User: This site mixes charged arginines, an exposed tyrosine and small polar groups, and a binder must accommodate them side by side. The target is an ArnR1-like winged helix-turn-helix domain-containing protein from an unclassified Methanothrix, and the binder is an antibody Fv.

Target: MTPEISLVNSGSRSKRRSEDVIVSQILGICTTGAGKTRILYQANLNSSRVNHFLEKLVKNGLVAETPRGARILYKTTHKGEELKERLDRLQNEMDELHTHLFKAEA

Starting design: VH: QITLKESGPTLVKPTQTLTLTCTFSGFSLSTSTIYLSWIRQPPGKALEWLASIPVYGQENNNPSLKSRLTVTKDTSKNQVVLTMTNMDPVDTATYYCARLDVDGPIGAAFIIWGQGTLVTVSS VL: DIQMTQSPSSLSTSVGDRVTITCRASQDIGSNLAWYQQKPGKAPKLLIYAASSLQSGVASRFSGSGSGTDFTFTISSLQPEDVATYFCQQGDIPHPTFGQGTKLEIK

Modelled complex:
Amino acid sequence: MTPEISLVNSGSRSKRRSEDVIVSQILGICTTGAGKTRILYQANLNSSRVNHFLEKLVKNGLVAETPRGARILYKTTHKGEELKERLDRLQNEMDELHTHLFKAEA
Amino acid sequence: QITLKESGPTLVKPTQTLTLTCTFSGFSLSTSTIYLSWIRQPPGKALEWLASIPVYGQENNNPSLKSRLTVTKDTSKNQVVLTMTNMDPVDTATYYCARLDVDGPIGAAFIIWGQGTLVTVSS
Amino acid sequence: DIQMTQSPSSLSTSVGDRVTITCRASQDIGSNLAWYQQKPGKAPKLLIYAASSLQSGVASRFSGSGSGTDFTFTISSLQPEDVATYFCQQGDIPHPTFGQGTKLEIK
Repeated sequence: MTPEISLVNSGSRSKRRSEDVIVSQILGICTTGAGKTRILYQANLNSSRVNHFLEKLVKNGLVAETPRGARILYKTTHKGEELKERLDRLQNEMDELHTHLFKAEA
Repeated sequence: QITLKESGPTLVKPTQTLTLTCTFSGFSLSTSTIYLSWIRQPPGKALEWLASIPVYGQENNNPSLKSRLTVTKDTSKNQVVLTMTNMDPVDTATYYCARLDVDGPIGAAFIIWGQGTLVTVSS
Repeated sequence: DIQMTQSPSSLSTSVGDRVTITCRASQDIGSNLAWYQQKPGKAPKLLIYAASSLQSGVASRFSGSGSGTDFTFTISSLQPEDVATYFCQQGDIPHPTFGQGTKLEIK
């Protein structure tokens, strides 16, 4: 819980994606409807992490479960798309502040 | 009918660079859910995954692979190319190209394989 | 990486016998496990996916079970054409890993 320090003082390097970045990636992947294997591959997660995030996203109405035969597809809702746009905008603002602090202007 | 075929040299000297080509046909590449993977098998040993690349879309390469490995694609020729530098006798193996559909019903398993090509690394 | 340990490494038995091969993952992989058959000089053939689902066109004498870390592959009645090496593969992460294989022979 030190986003200002992590974002402001870190150069361009990060050892791990933040949970906000992971959520934005999953919401993007699920825009067209995706199964767990696609989420696992395209977000570079293990099954436990995929289940963890999907449980939260479905509970909060950000992703909908859509039965398809014996499978379940996960599709980003309108509410989920709005959240993704806000997260991406916030990340862009954090990146801009970091660039301003560590580029020639600072 | 979907086919994959590996091609390239069968004998390579130590320290040389190996270049293998996987030529594919018989499937539509309109989605980014199809991955072509390079998997090798030393004689009498387990299969080892080397890399996967989506046929279309951004590369999703394996960061755990050493700096020796490069995978590229040429969609105009229906080809995916593996390059391995600094070959060593321990790299002697049959090299397979395999197809994965992450949106398919079987999940992260491989139904479609090329026939494989044996690459021997010897002086 | 997720290590897959297979047992036994080789097995010799008679036509009609029940064959059991086990595979253990170094961490919980849920049901993200596949079983393959490989004959000499040939590419692997997928038999079982998702731990227990039979691939289309595969004989019903083949089956799989298990979840978590321990998995079992079974041939209910061995046939002569089943002489091959069998191995498991985990798909729980985007870095698949394979068991070392079980060479099955008929005595």

How do they meet?

Advisor: VH faces target T37, R38, Y41 and R71, while VL meets target L40, Y41, N46 and S47, numbering each chain sequentially. All structures and outcomes here are computed, so experiments might show otherwise.

User: VH D103 forms a salt bridge with target R38 and a backbone hydrogen bond to R71. Does D103K outperform the starting design?

Advisor: No, it is predicted to do far worse, with no reliable binding pose. Lysine probably turns attraction to the arginine into repulsion.

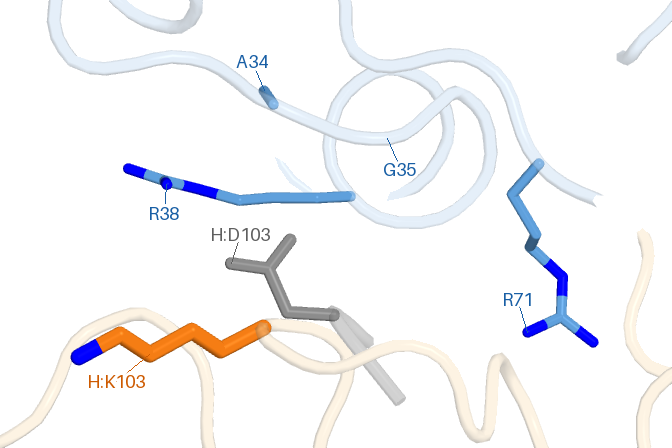
VH D103K near target R38 and R71, with the old side chain gray, the new orange and target residues blue. Only one of the repeated predictions is pictured each time, with dashes for its possible hydrogen bonds; the text goes by what most predictions agree on, which may be fewer bonds.

User: VH Y35 rests against target Y41. Is binding lost with Y35V?

Advisor: Yes, predicted binding declines. Valine seems too short to reach Y41. VH T33 also loses target R38, although VH Y56 picks up target Q42.

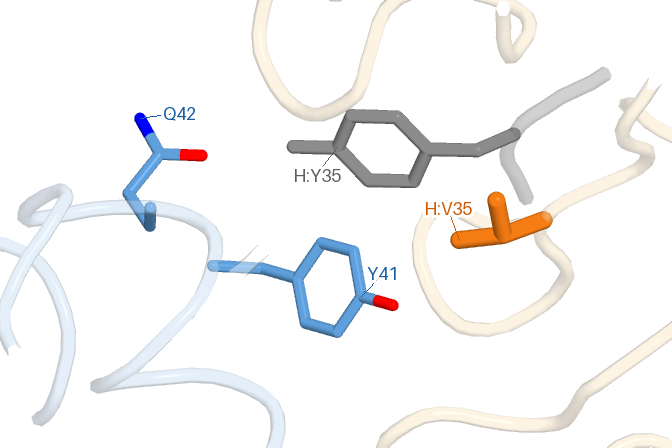
VH Y35V near target Y41 and Q42.

User: VL P96 only grazes target Y41. Would P96G be a stronger or weaker candidate?

Advisor: Weaker, by prediction. The binder shifts, losing the backbone-to-backbone hydrogen bonds with target R38 and S47. Proline may help shape its loop.

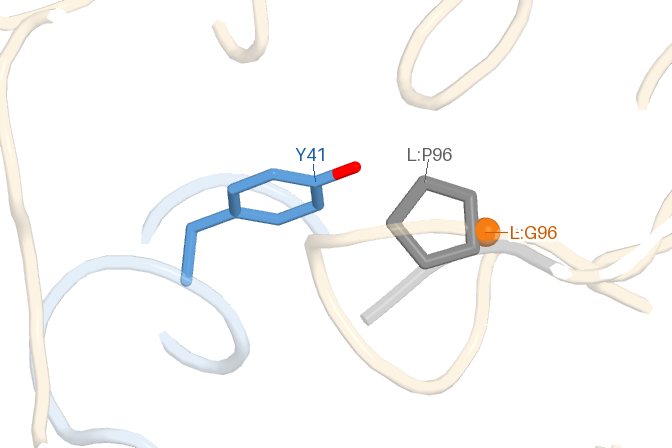
VL P96G beside target Y41.

User: VH V102 contacts target T37, R38 and Y41, and VL I93 contacts target N46. After VH V102I/VL I93S, does binding go down?

Advisor: Yes, modelled binding falls. Isoleucine keeps the packing but loses the backbone hydrogen bond to R38, while serine gives up N46. Either could be responsible.

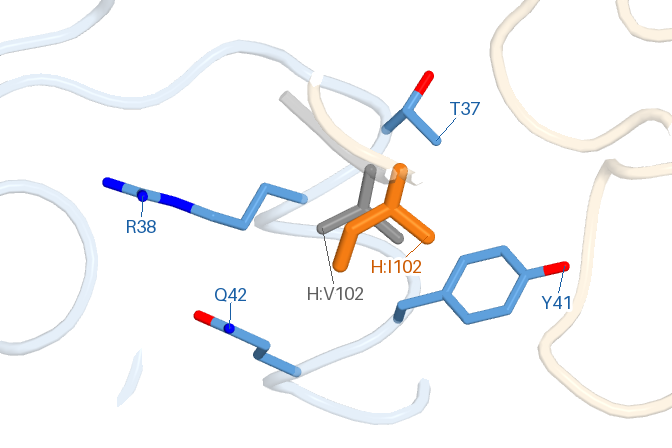
VH V102I near target T37, R38 and Y41.

User: Returning to VH Y35, against target Y41, does Y35W beat the starting design?

Advisor: No, it is predicted to underperform. Tryptophan still meets Y41, but hydrogen bonds to target R38 and S47 are lost or rearranged, perhaps because its bulk displaces neighbouring loops.

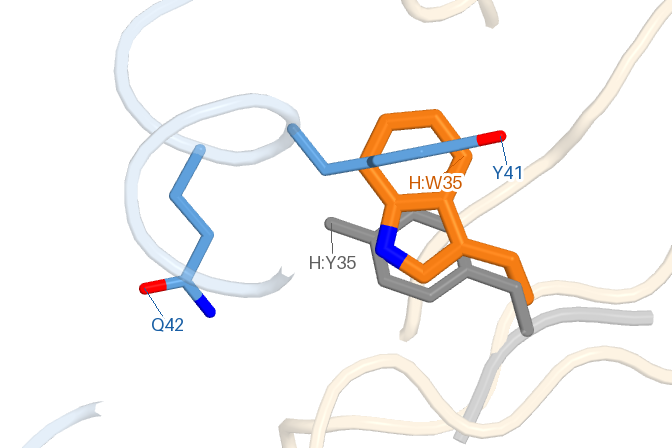
VH Y35W near target Y41 and Q42.

User: VH N60 has no lasting target contact, while VL D92 hydrogen-bonds to target S47. Is binding lost with VH N60T/VL D92Y?

Advisor: No, predicted binding improves, and both mutations are carried forward. Tyrosine keeps the backbone bond to S47, lies along target N46, S47 and S48, and hydrogen-bonds to N46 and S48. That coverage plausibly helps, though neither mutation is tested alone.

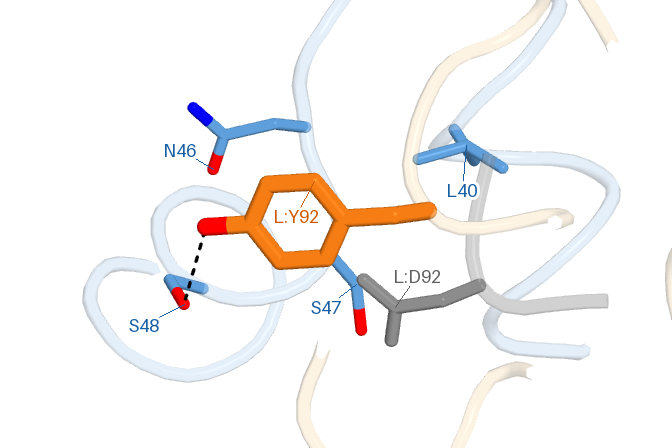
VL D92Y near target N46, S47 and S48.

User: In this design, VH T33 brushes target R38 and VH G104 brushes target R71. Is T33N/G104M stronger or weaker?

Advisor: Neither, it is predicted to be about equivalent and is not kept. Asparagine grazes R71, while methionine and VH D103 pack against it. Lost packing on target R38 and Y41 may offset that.

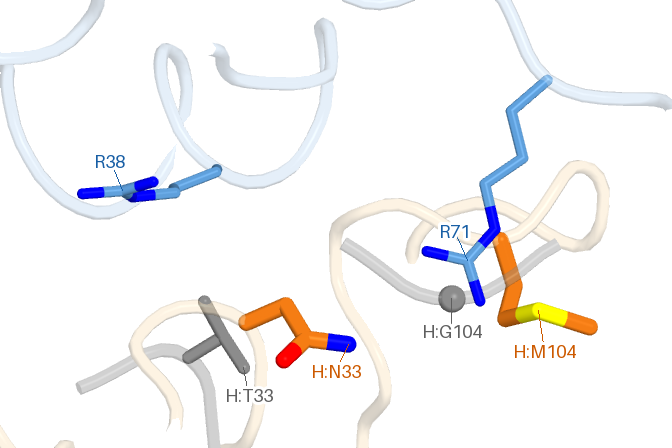
VH T33N/G104M near target R38 and R71.

User: VH L100 lies against target Y41. Does binding go down after L100D?

Advisor: Yes, predicted binding drops sharply, and no dependable pose emerges. Burying a charge against the ring is probably costly.

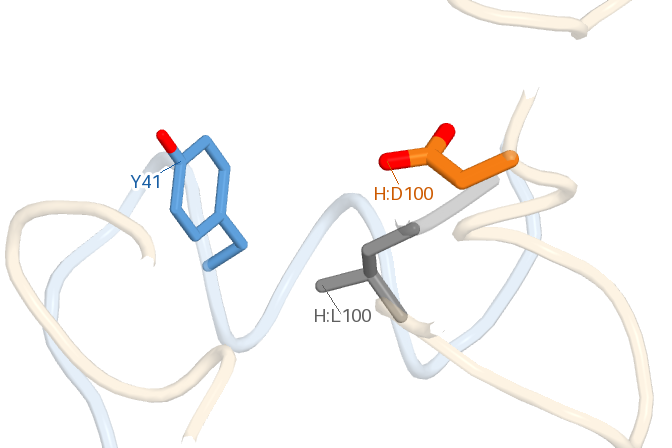
VH L100D beside target Y41.

User: VH G104 skims target R71, and VL I93 meets target N46. Does VH G104F/VL I93Y outperform the best design so far?

Advisor: No, it is predicted to fall far short. Phenylalanine reaches target R68, R71 and L73, and tyrosine reaches target L40, Y41, N44 and L45. However, the binder shifts, and VH D103 loses its hydrogen bond to target G35 and its packing on R38. The new contacts apparently displace more useful ones.

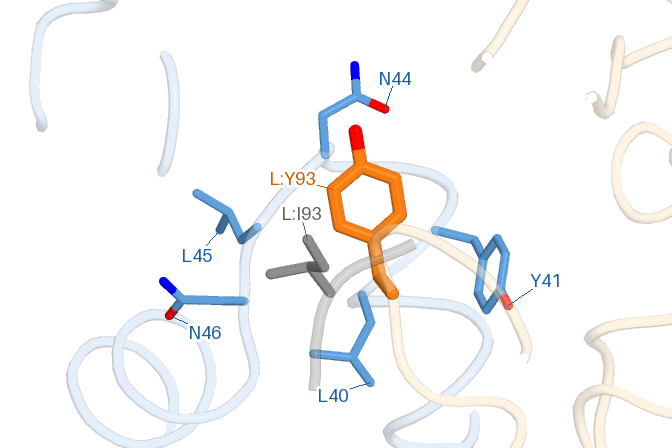
VL I93Y near target L40, Y41, N44 and N46.

User: VH L100 and V102 both contact target Y41, and V102 also holds T37 and R38. Is binding lost with L100F/V102Q?

Advisor: Yes, computed binding declines steeply, with no trustworthy pose. Crowding, added polarity or both could be the cause.

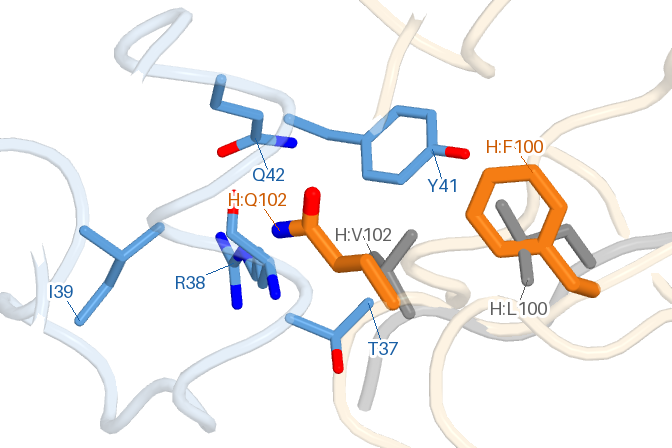
VH L100F/V102Q overlaid on the earlier pose, near target T37, R38 and Y41.

User: The backbone of VH P105 hydrogen-bonds to target R71, and VH G107 grazes target T37. Would P105E/G107D be stronger or weaker?

Advisor: Much weaker, by prediction, with no settled pose. Acids might seem suited to the nearby arginines, but replacing proline and glycine may distort CDR-H3.

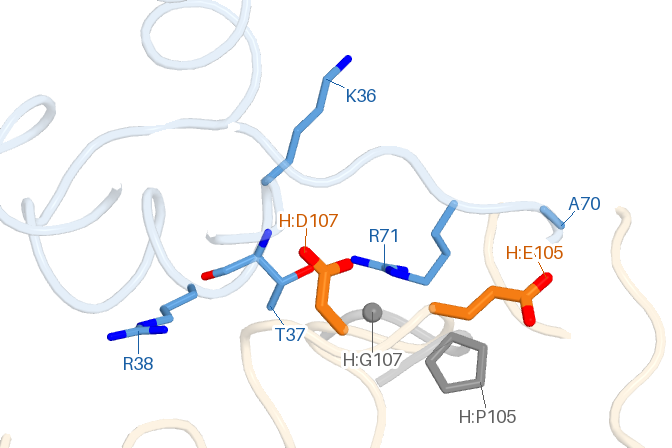
VH P105E/G107D overlaid on the earlier pose, near target T37, A70 and R71.

User: VH Y35K replaces the ring lying against target Y41. Does binding go down?

Advisor: Yes, modelled binding falls greatly, and the pose is uncertain. With valine and tryptophan also worse, this spot seems to suit tyrosine's size and aromatic surface.

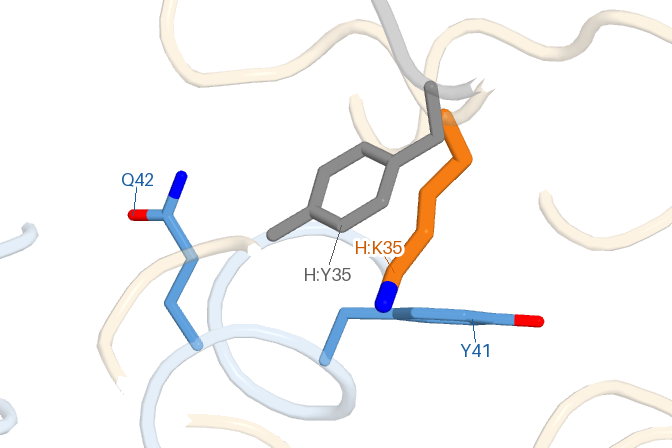
VH Y35K overlaid on the earlier pose, near target Y41 and Q42.

User: VH G104D/VL I93S again changes the residues beside target R71 and N46. Does it outperform the best design so far?

Advisor: No, it is predicted to do far worse. Aspartate meets target G35 and R71, and serine's backbone hydrogen-bonds to target Y41. The binder shifts, losing hydrogen bonds to the target backbone at G35 and R38, which probably outweighs those gains.

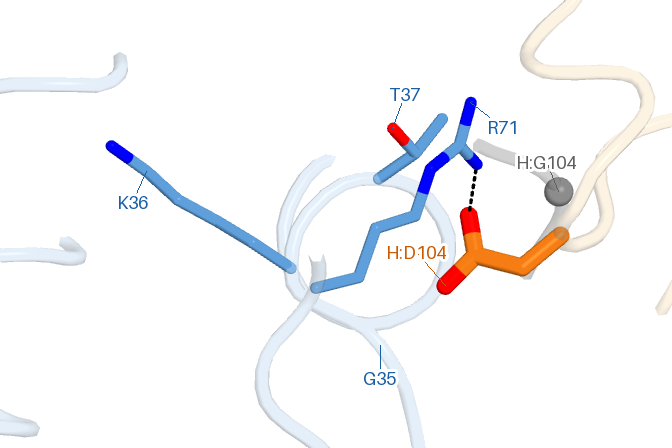
VH G104D near target G35 and R71.

User: VH T33 lightly touches target R38. Is binding lost with T33N alone?

Advisor: No, predicted binding improves, and T33N joins the best design so far. Asparagine only grazes target R71, and VH V102 loses target Y41, so the contacts do not explain the gain. The result suggests that VH G104M cancels this benefit when the two are paired.

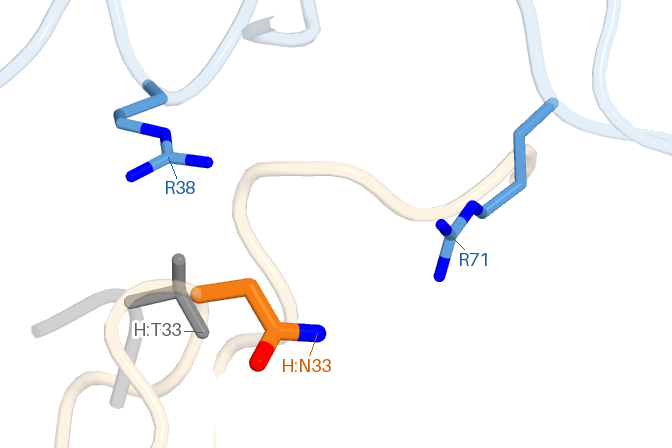
VH T33N near target R38 and R71.

User: VH V102 still packs against target T37 and R38, with a backbone hydrogen bond to R38. Is V102N stronger or weaker?

Advisor: Far weaker, the prediction says, with no reliable pose. Since the isoleucine and glutamine variants also fare worse, albeit with partner mutations, a compact nonpolar side chain seems to fit best.

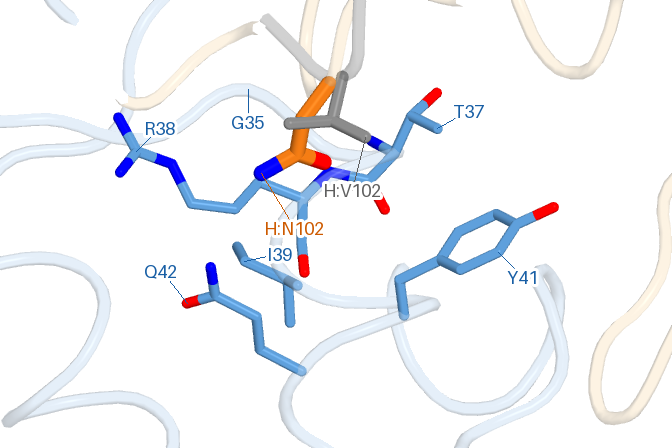
VH V102N overlaid on the earlier pose, near target T37, R38 and Y41.

User: VH G107 skims target T37, and VL P94 rests on target Y41. After VH G107K/VL P94I, does binding go down?

Advisor: Yes, predicted binding drops heavily, leaving no convincing pose. Either mutation could disturb the shape of its loop.

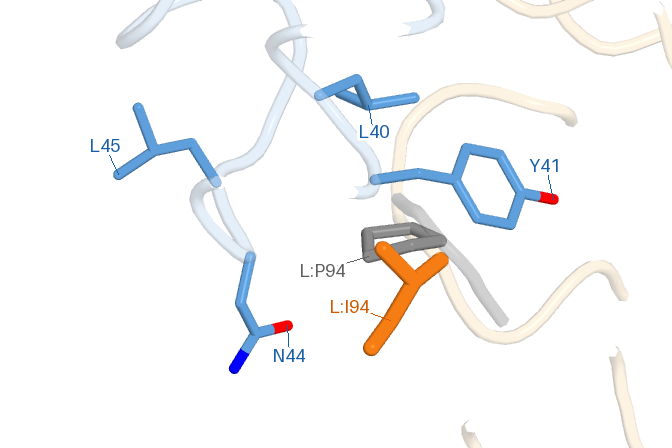
VL P94I overlaid on the earlier pose, near target L40 and Y41.

User: VL P96 makes only slight contact with target Y41. Does P96L outperform the best design so far?

Advisor: No, it is predicted to do far worse. Leucine also just grazes Y41, so contacts offer no explanation. As with glycine, losing proline's backbone constraint may matter.

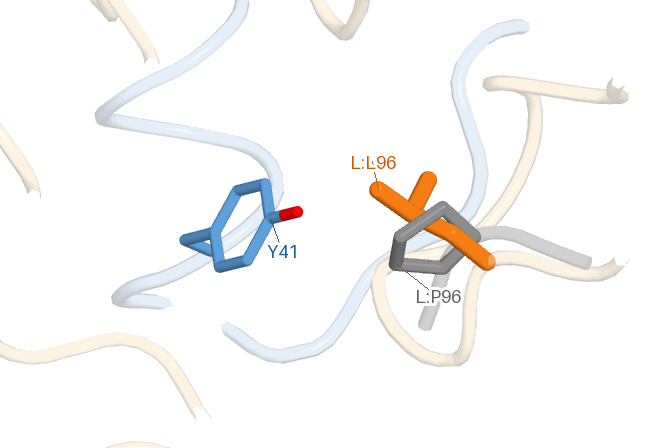
VL P96L beside target Y41, with the old binder overlaid on the new pose.

User: Which design is best overall?

Advisor: The one carrying VH T33N/N60T and VL D92Y. It is predicted to bind far better than the start, with a confidently modelled interface.

Final design: VH: QITLKESGPTLVKPTQTLTLTCTFSGFSLSTSNIYLSWIRQPPGKALEWLASIPVYGQETNNPSLKSRLTVTKDTSKNQVVLTMTNMDPVDTATYYCARLDVDGPIGAAFIIWGQGTLVTVSS VL: DIQMTQSPSSLSTSVGDRVTITCRASQDIGSNLAWYQQKPGKAPKLLIYAASSLQSGVASRFSGSGSGTDFTFTISSLQPEDVATYFCQQGYIPHPTFGQGTKLEIK

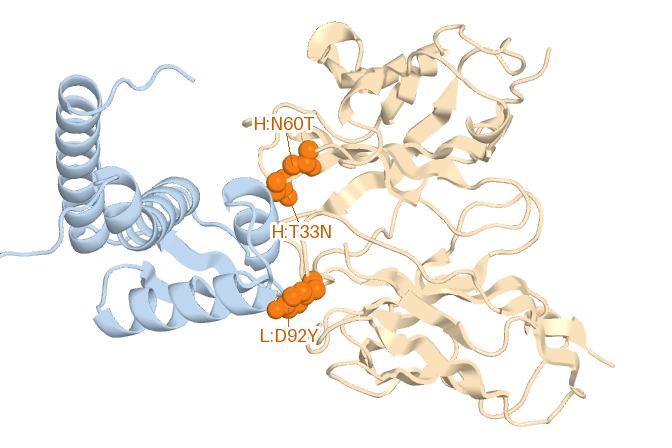
The final complex, with the target pale blue, the binder pale orange and the mutated side chains as orange spheres.

User: What does this target want from a binder?

Advisor: The predictions favor aromatic and nonpolar packing around target Y41, supplied by VH Y35, VH L100 and VL P94. At target R38, they favor an acid at VH 103 for the salt bridge and a compact valine at VH 102, whose backbone pairs with the target's. Along target N46 to S48, the favored design uses VL Y92 for packing and hydrogen bonds, supported by VL N32 and I93, though tyrosine's benefit is not separated from that of VH N60T. Asparagine is preferred to threonine at VH 33 for unclear reasons.

The predictions disfavor charges beside target Y41, a positive charge facing target R38, and replacing VL P96. Variants that change the other loop prolines and glycines tried bring no predicted gain, and extra contacts are a poor trade when they pull the binder away from its backbone hydrogen bonds.